# Designing a minibinder against a putative zinc protease domain

The target was a putative ATP-dependent zinc protease domain-containing protein from Pseudomonadota.

Target sequence: MPARSDRLDRPLCTPGRPVADAPAKRIVGWREWVRFPELSDVMIKAKFDTGARTSALHAWDITPFEKAGEPWIAFQLHPLQRNDAERIDCQAPLHDRREVVNSGGGRELRYVILTTLRLGDAAWPIEVTLTNRDEMGFRLLVGRTAMHGRLVVDPDRSYVHGRRRKKKKKTRAAAALSRGDGGEAR

Starting binder sequence: QPPLRADEYLELRLRLEFTATGRFFFRTFQFPPDAEEAALARAREIIADANGRYRVRYFLARRRRRQ

This is the structural model for those sequences.
């Protein structure tokens, strides 16, 4: 029996490899639609803010509890008003809890979760602070710790990766390639 | 049949359970009280979009707003 080590001593990655797996950082608009696939499958509009260190998610009814002796947190999301006041009740393991003093001298309790952020076809874990303030015009603010090593924000663009319905005319494009007036320009 | 009350609404509530982990979340929607077909269509759409990723159960209830 010939030794398979002679044929298997080379790495699996032989010539003809695809473009490098770690390309330049992904370009995102200053606002995008994203998902938290471990919390729910619903899209949330996010602002990408290089001036913020940590990410923040606006949530309602933020309630810590224990599950099998481990700290957990329950909370409610309101992703869009267009869905007749849609509410999503979620739970996640509690990653961190601390009391902080804000610039006004008030005390605030911060709850932090670690959960997967999905942006287009990319997904990675981020830390997200749950907040009960409705102050941003966005439900989600994505900060530098979530962007580090991965994203470049283009202030001139929006929704580069979100809401892609695969409407790139896959079938209609085959019939009307190069023409924009095929009736589906909307 | 008497007309529906103006403070009534239909509530559609779905429990979605991830088949891979057993974790779950709820989605809740409100509809006008005479929009039962729209509510059921929403539920069917969500069930179809689940595509095996969730086990979905739902219920539809007539509710009144607190005044």
């Amino acid at each position: 029996m010939p030794a398979r080590s002679d044929r298997l001593d080379r790495p699996l990655c032989t010539p003809g490899r695809p473009v490098a797996d770690a390309p330049a950082k992904r370009i995102v608009g200053w606002r995008e639609w994203v998902r938290f696939p471990e919390l729910s499958d619903v899209m949330i509009k996010a602002k990408f803010d290089t001036g913020a260190r940590t990410s923040a998610l606006h949530a309602w009814d933020i309630t810590p509890f224990e599950k099998a002796g481990e700290p957990w947190i329950a909370f409610q999301l309101h992703p869009l008003q267009r869905n007749d006041a849609e509410r999503i009740d979620c739970q996640a393991p509690l990653h961190d809890r601390r009391e902080v003093v804000n610039s006004g001298g008030g005390r605030e309790l911060r709850y932090v979760i670690l959960t997967t952020l999905r942006l287009g076809d990319a997904a990675w874990p981020i830390e997200v602070t749950l907040t009960n303030r409705d102050e941003m015009g966005f439900r989600l603010l994505v900060g530098r710790t979530a962007m580090h090593g991965r994203l470049v924000v283009d202030p001139d663009r929006s929704y580069v990766h979100g809401r892609r319905r695969k409407k790139k005319k896959k079938t209609r494009a085959a019939a009307a390639l190069s023409r924009g007036d095929g009736g589906e320009a909307r | 049949q008497p007309p529906l009350r103006a403070d009534e609404y239909l509530e559609l509530r779905l429990r979605l359970e991830f088949t891979a982990t057993g974790r779950f979340f709820f989605r809740t929607f409100q509809f006008p009280p005479d929009a039962e077909e729209a509510a059921l269509a929403r539920a069917r759409e969500i069930i179809a979009d689940a595509n095996g990723r969730y086990r979905v159960r739902y219920f539809l209830a007539r509710r009144r707003r607190r005044q």

Nothing here was measured experimentally: all structures and binding effects are computational predictions.

## The binder's second strand and its neighbours

Round 1 mutated the binder from R to L at position 13 and F to V at position 25. R13 had formed a salt bridge with target D89, close to the like-charged R87, while F25 rested against target S40. The variant scored far below the starting design, which remained the reference. It could not be placed reliably, perhaps for want of the charge pair, the ring or both.

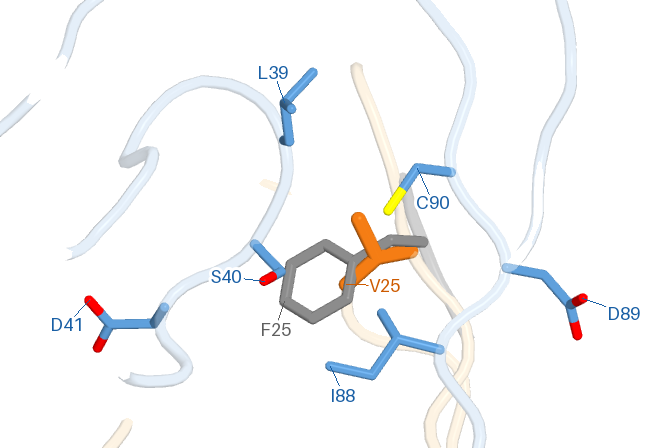
F to V at position 25, overlaid on the reference pose near target S40 and I88, with the old side chain gray, the new one orange and target residues blue. Only one of the repeated predictions is pictured each time, with dashes for its possible hydrogen bonds; the text goes by what most predictions agree on, which may be fewer bonds.

Round 2 changed E to P at position 11, R to Q at 23 and F to W at 31. E11 had paired with target R87, R23 had touched target P93, and F31 had no lasting contact. Predicted binding was sharply reduced, and no clear binding mode emerged. Proline lacks a backbone NH and may have disturbed the binder's first strand.

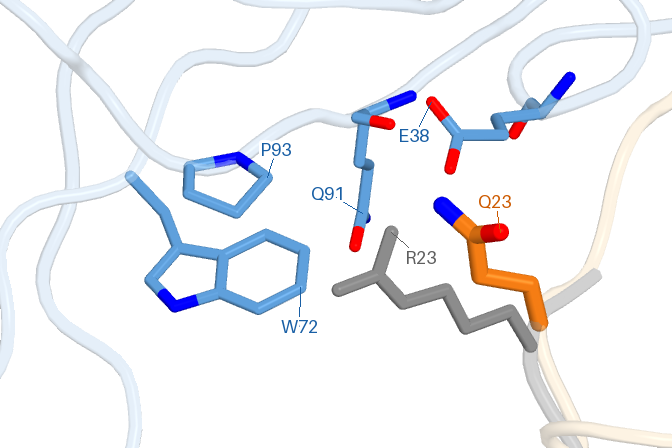
R to Q at position 23, overlaid on the reference pose near target E38 and P93.

Round 3 combined F to M at position 25, F to Q at 26 and F to M at 29, whose rings had met target S40, D89 and E86, respectively. This design underperformed badly in silico. Its placement was uncertain, possibly because flexible side chains shaped this strand's surface less well.

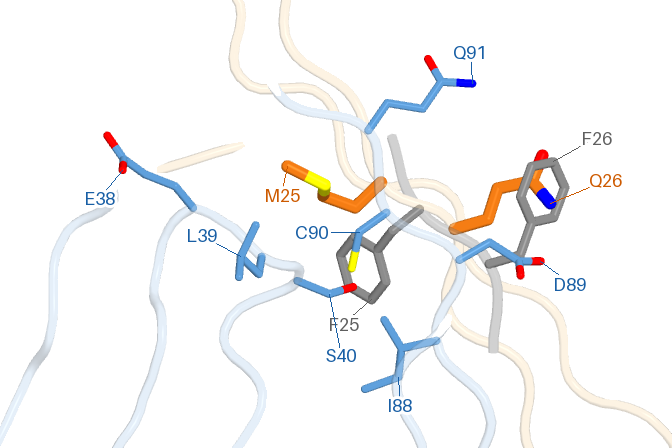
F to M at position 25 and F to Q at 26, near target S40, I88 and D89.

Round 4 introduced T to H at position 28 and R to Y at 53. T28 had lain against target R87, hydrogen-bonded backbone to backbone, and R53 had bridged to target D41. The modelled interaction got much weaker. H28 kept the R87 contacts and bonded to target D89, but Y53 only grazed target P37, and binder R13 lost its D89 salt bridge as the binder shifted. The new bond apparently did not offset the disruption.

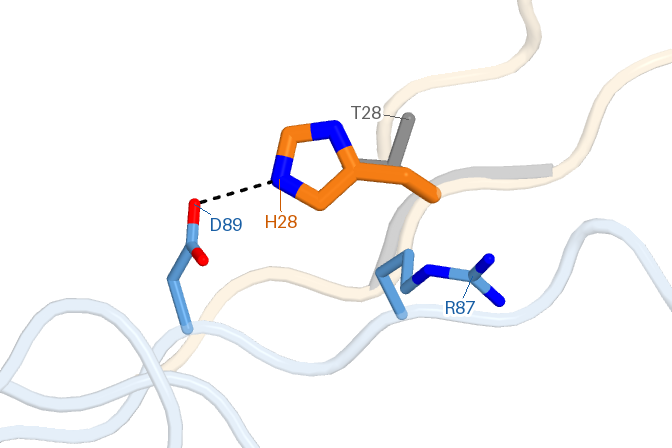
T to H at position 28 beside target R87 and D89, with the old binder overlaid on the new pose.

## The target loop around E38 and D41

Round 5 brought F to T at position 18, F to I at 25 and R to Q at 53. The old residues had all met one target loop: F18 at P37 and E38, F25 at S40, and R53 at D41. The mutations were predicted to impair binding severely. No dependable pose was found, perhaps because smaller side chains covered too little of the loop.

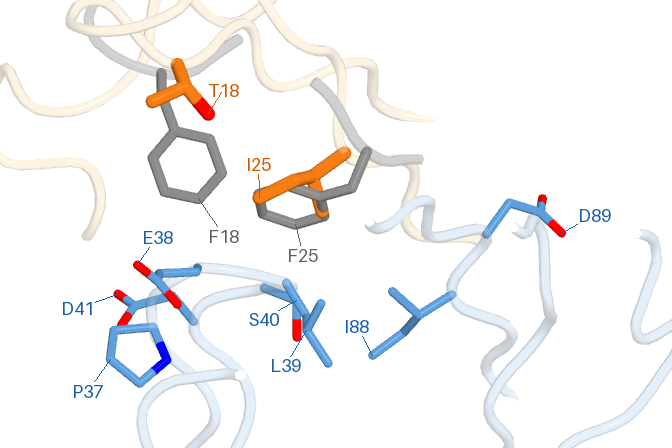
F to I at position 25 and F to T at 18, overlaid on the reference pose near target P37, E38 and S40.

Round 6 paired F to L at position 25, next to target S40, with Y to F at 54, which had touched and hydrogen-bonded to target D41. The pair scored far below the reference and left the docking unresolved. Although conservative, these mutations removed a flat ring and a hydroxyl, either of which could have mattered.

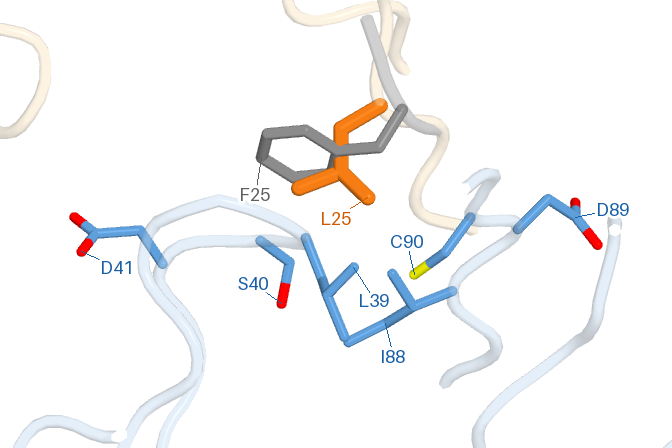
F to L at position 25, overlaid on the reference pose near target S40, D41 and I88.

Round 7 tried E to Q at position 11, the partner of target R87, and F to W at 18, beside target P37 and E38. Predicted binding was essentially unchanged. Q11 disengaged and W18 retained P37. As the binder shifted, its L16 reached target D41 and its T21 and R23 reached E38, while contacts including R53's salt bridge disappeared. Gains and losses seemingly cancelled.

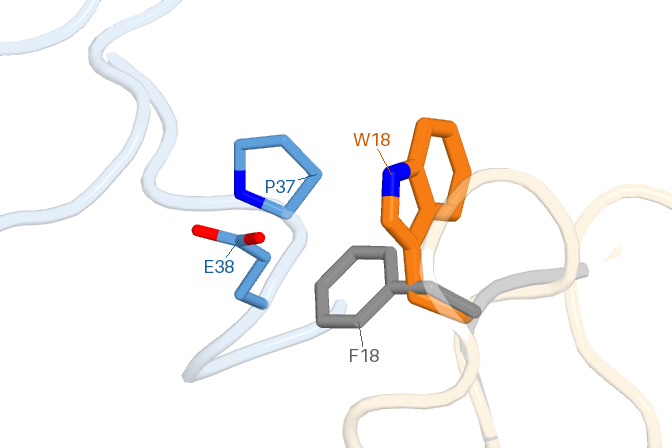
F to W at position 18 beside target P37 and E38, with the old binder overlaid on the new pose.

## The target strand from E86 to D89

Round 8 changed E to V at position 11, R to M at 27 and F to H at 29. E11 had paired with target R87, R27 had touched target V42 and bridged to E86, and F29 had leaned on E86. The variant underperformed heavily in silico. It docked differently, with V11 disengaged, M27 brushing target D96 and R97, and H29 bonded to target E99. Losing the positive charge opposite E86 may have released the strand.

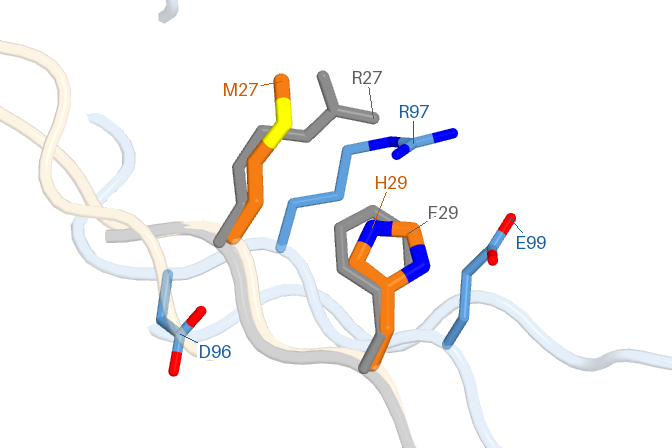
R to M at position 27 and F to H at 29 near target D96, R97 and E99, with the old binder overlaid on the new pose.

Round 9 made three mutations: F to K at position 26, Q to K at 30 and R to K at 53. F26 had met target D89 through backbone and side chain, Q30 had skimmed target D84, and R53 had paired with target D41. The design scored about level with the reference. K26 kept the backbone bond, K53 kept the salt bridge, and K30 bonded to target A85's backbone, though binder R13 lost D89. Position 26 seemed to contribute mainly through its backbone.

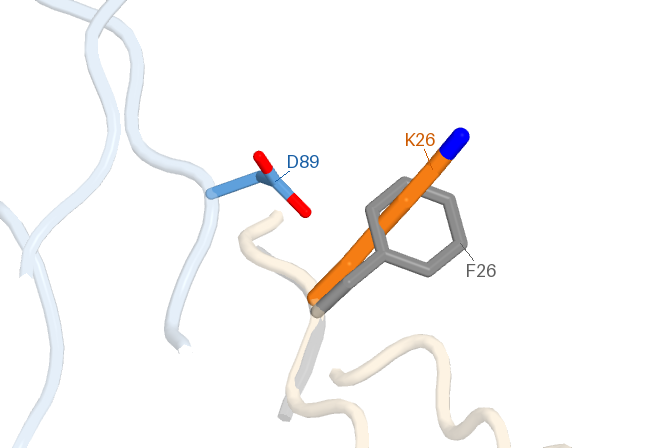
F to K at position 26 beside target D89.

Round 10 combined F to M at position 29, against target E86, with R to Q at 53, opposite target D41. The modelled interaction stayed about as strong. M29 still covered E86, while Q53 disengaged and binder Y54 lost its D41 hydrogen bond. In the shifted pose, binder R27 bridged to D41, plausibly compensating. Neither mutation was therefore likely to explain round 3 or 5 alone.

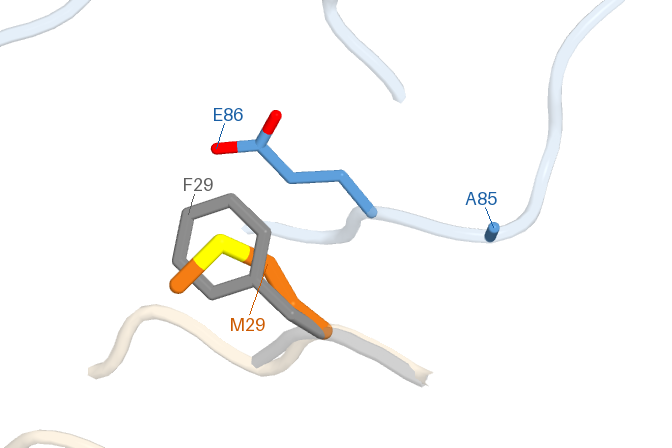
F to M at position 29 beside target A85 and E86, with the old binder overlaid on the new pose.

## The target loop and nearby arginines

Round 11 introduced F to Y at position 18, F to I at 26 and R to E at 53, previously contacting target P37 and E38, D89, and D41, respectively. Predicted binding was improved, and this design became the reference. Y18 kept the loop contacts and added a hydrogen bond to target R118, I26 kept the backbone bond, and E53 bridged to target R35. The binder shifted, giving up the salt bridges of its E11 and R13 while its L16, T21 and R23 engaged the loop. Those loop contacts had also appeared in round 7, making the bonds to the arginines the likelier benefit, though no mutation was isolated.

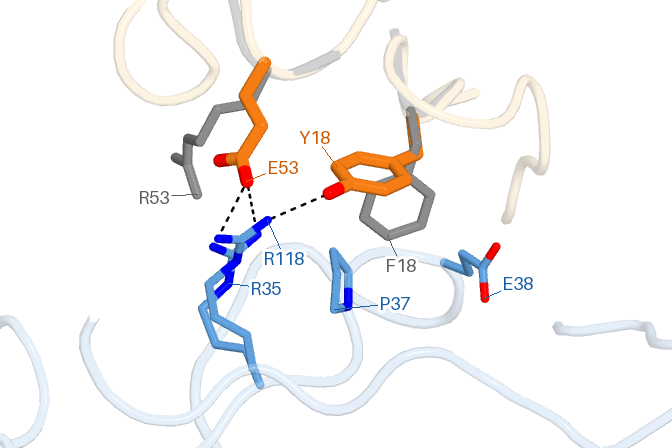
F to Y at position 18 and R to E at 53 near target R35, P37, E38 and R118, with the old binder overlaid on the new pose.

Round 12 changed F to Y at position 25 and Y to A at 54. F25 now nestled against target residues 38 to 41 and I88, while Y54 hydrogen-bonded to target R35 and the backbone of P37 and S40. The variant scored below the reference. Y25 bonded to target D41's backbone but touched less of the loop, A54 lost contact, and binder L16 and Y18 lost their packing. Alanine's inability to reach the loop was a plausible cause.

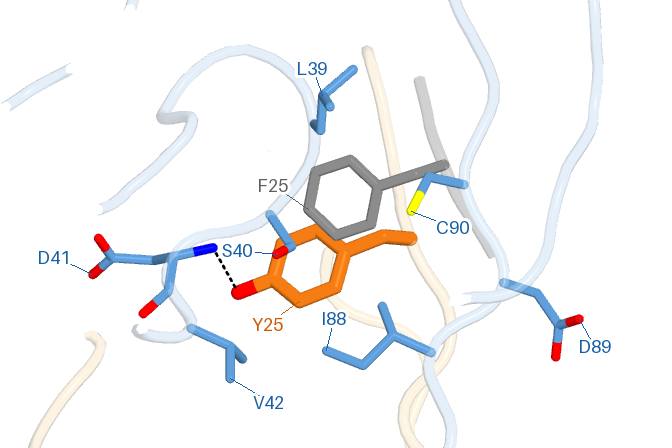
F to Y at position 25 among target L39, S40, D41 and I88.

## Side chains along the binder's sheet

Round 13 tested F to I at position 29, against target E86, and F to R at 59, which had no persistent contact. The design outperformed the reference in silico and replaced it. I29 still met E86, and R59 stayed off the target. Binder R23 gained a salt bridge with target E38, and binder Q30 a backbone bond with target A85. Isoleucine favors strands and may have steadied the pairing, but the contacts did not show which mutation helped.

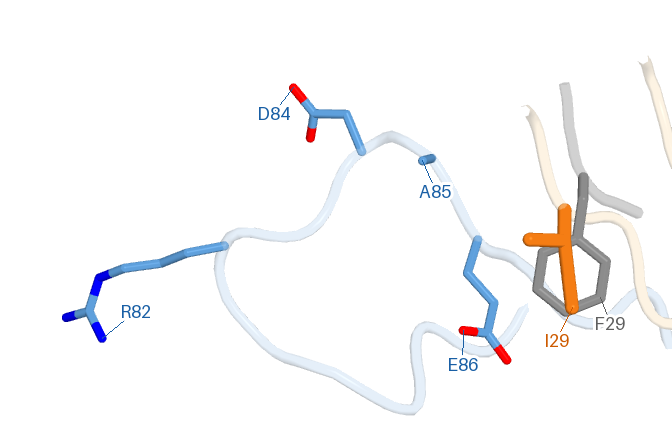
F to I at position 29 near target A85 and E86.

Round 14 mutated I to Y at position 26, backbone-bonded to target D89, and R to I at 27, which had touched target I88 and bridged to D41 and E86. Predicted binding was greatly reduced. The binder relocated, with Y26 bonded to the backbone of target H95 and R97, and I27 glancing off D96 and R97. As in round 8, removing R27 accompanied a new docking mode, suggesting that it anchored the strand.

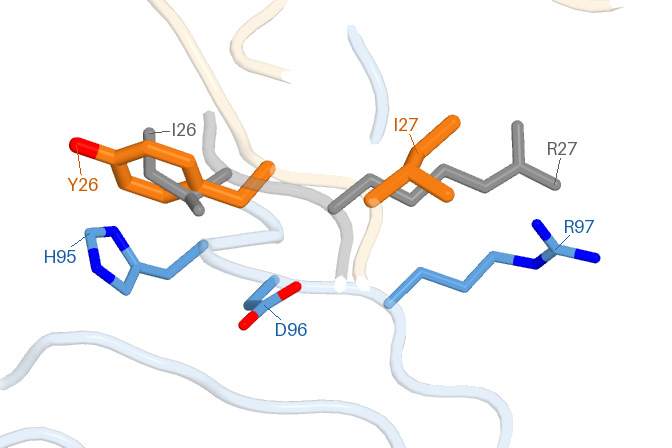
I to Y at position 26 and R to I at 27 near target H95, D96 and R97, with the old binder overlaid on the new pose.

Round 15 tried R to K at position 23, which had met target E38 and P93, and I to V at 26, opposite target D89. Predicted binding hardly moved, and the reference stood. K23 lost P93 but kept the E38 salt bridge, and V26 kept the backbone bond, so the essential chemistry appeared preserved.

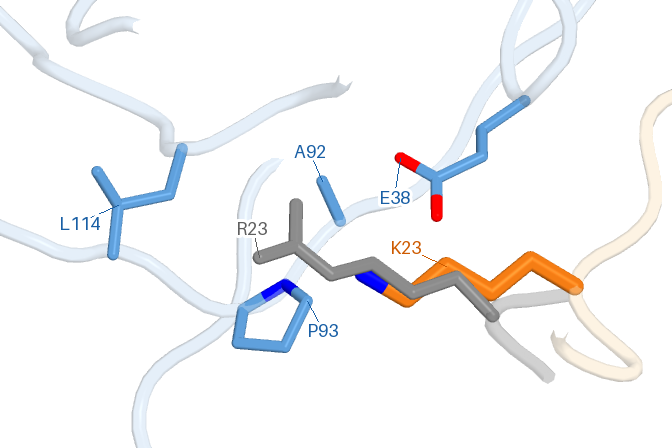
R to K at position 23 near target E38 and P93.

## What the target asks of a binder

The best design came from round 13, carrying Y18, I26, I29, E53 and R59. It scored far above the start, with a confidently predicted interface.

Final binder sequence: QPPLRADEYLELRLRLEYTATGRFFIRTIQFPPDAEEAALARAREIIADANGEYRVRYRLARRRRRQ

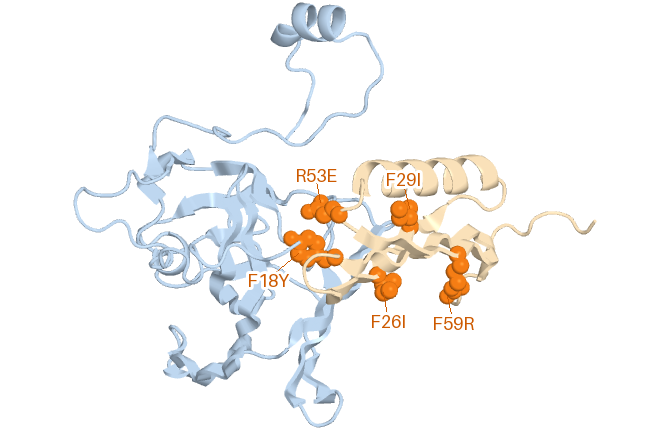
The final complex, with the target pale blue, the binder pale orange and side chains differing from the start as orange spheres.

The predictions favor a binder strand whose positions 26, 28 and 30 pair with the backbone of target D89, R87 and A85. Position 26 accepted several side chains, and a nonpolar residue suited 29. Against the target's loop, they favor aromatic binder residues: phenylalanine at 25, and tyrosines at 18 and 54, whose hydroxyls can add hydrogen bonds.

They also favor complementary charges: binder R27 between target D41 and E86, a positive residue at 23 for E38, and glutamate at 53 for R35 and R118. Binder R42 and D49 added salt bridges to target E86 and R165 but were never varied.

The changes to avoid are replacing binder F25 or Y54 and removing R27's charge. Every such variant underperformed in silico, although each carried other mutations too.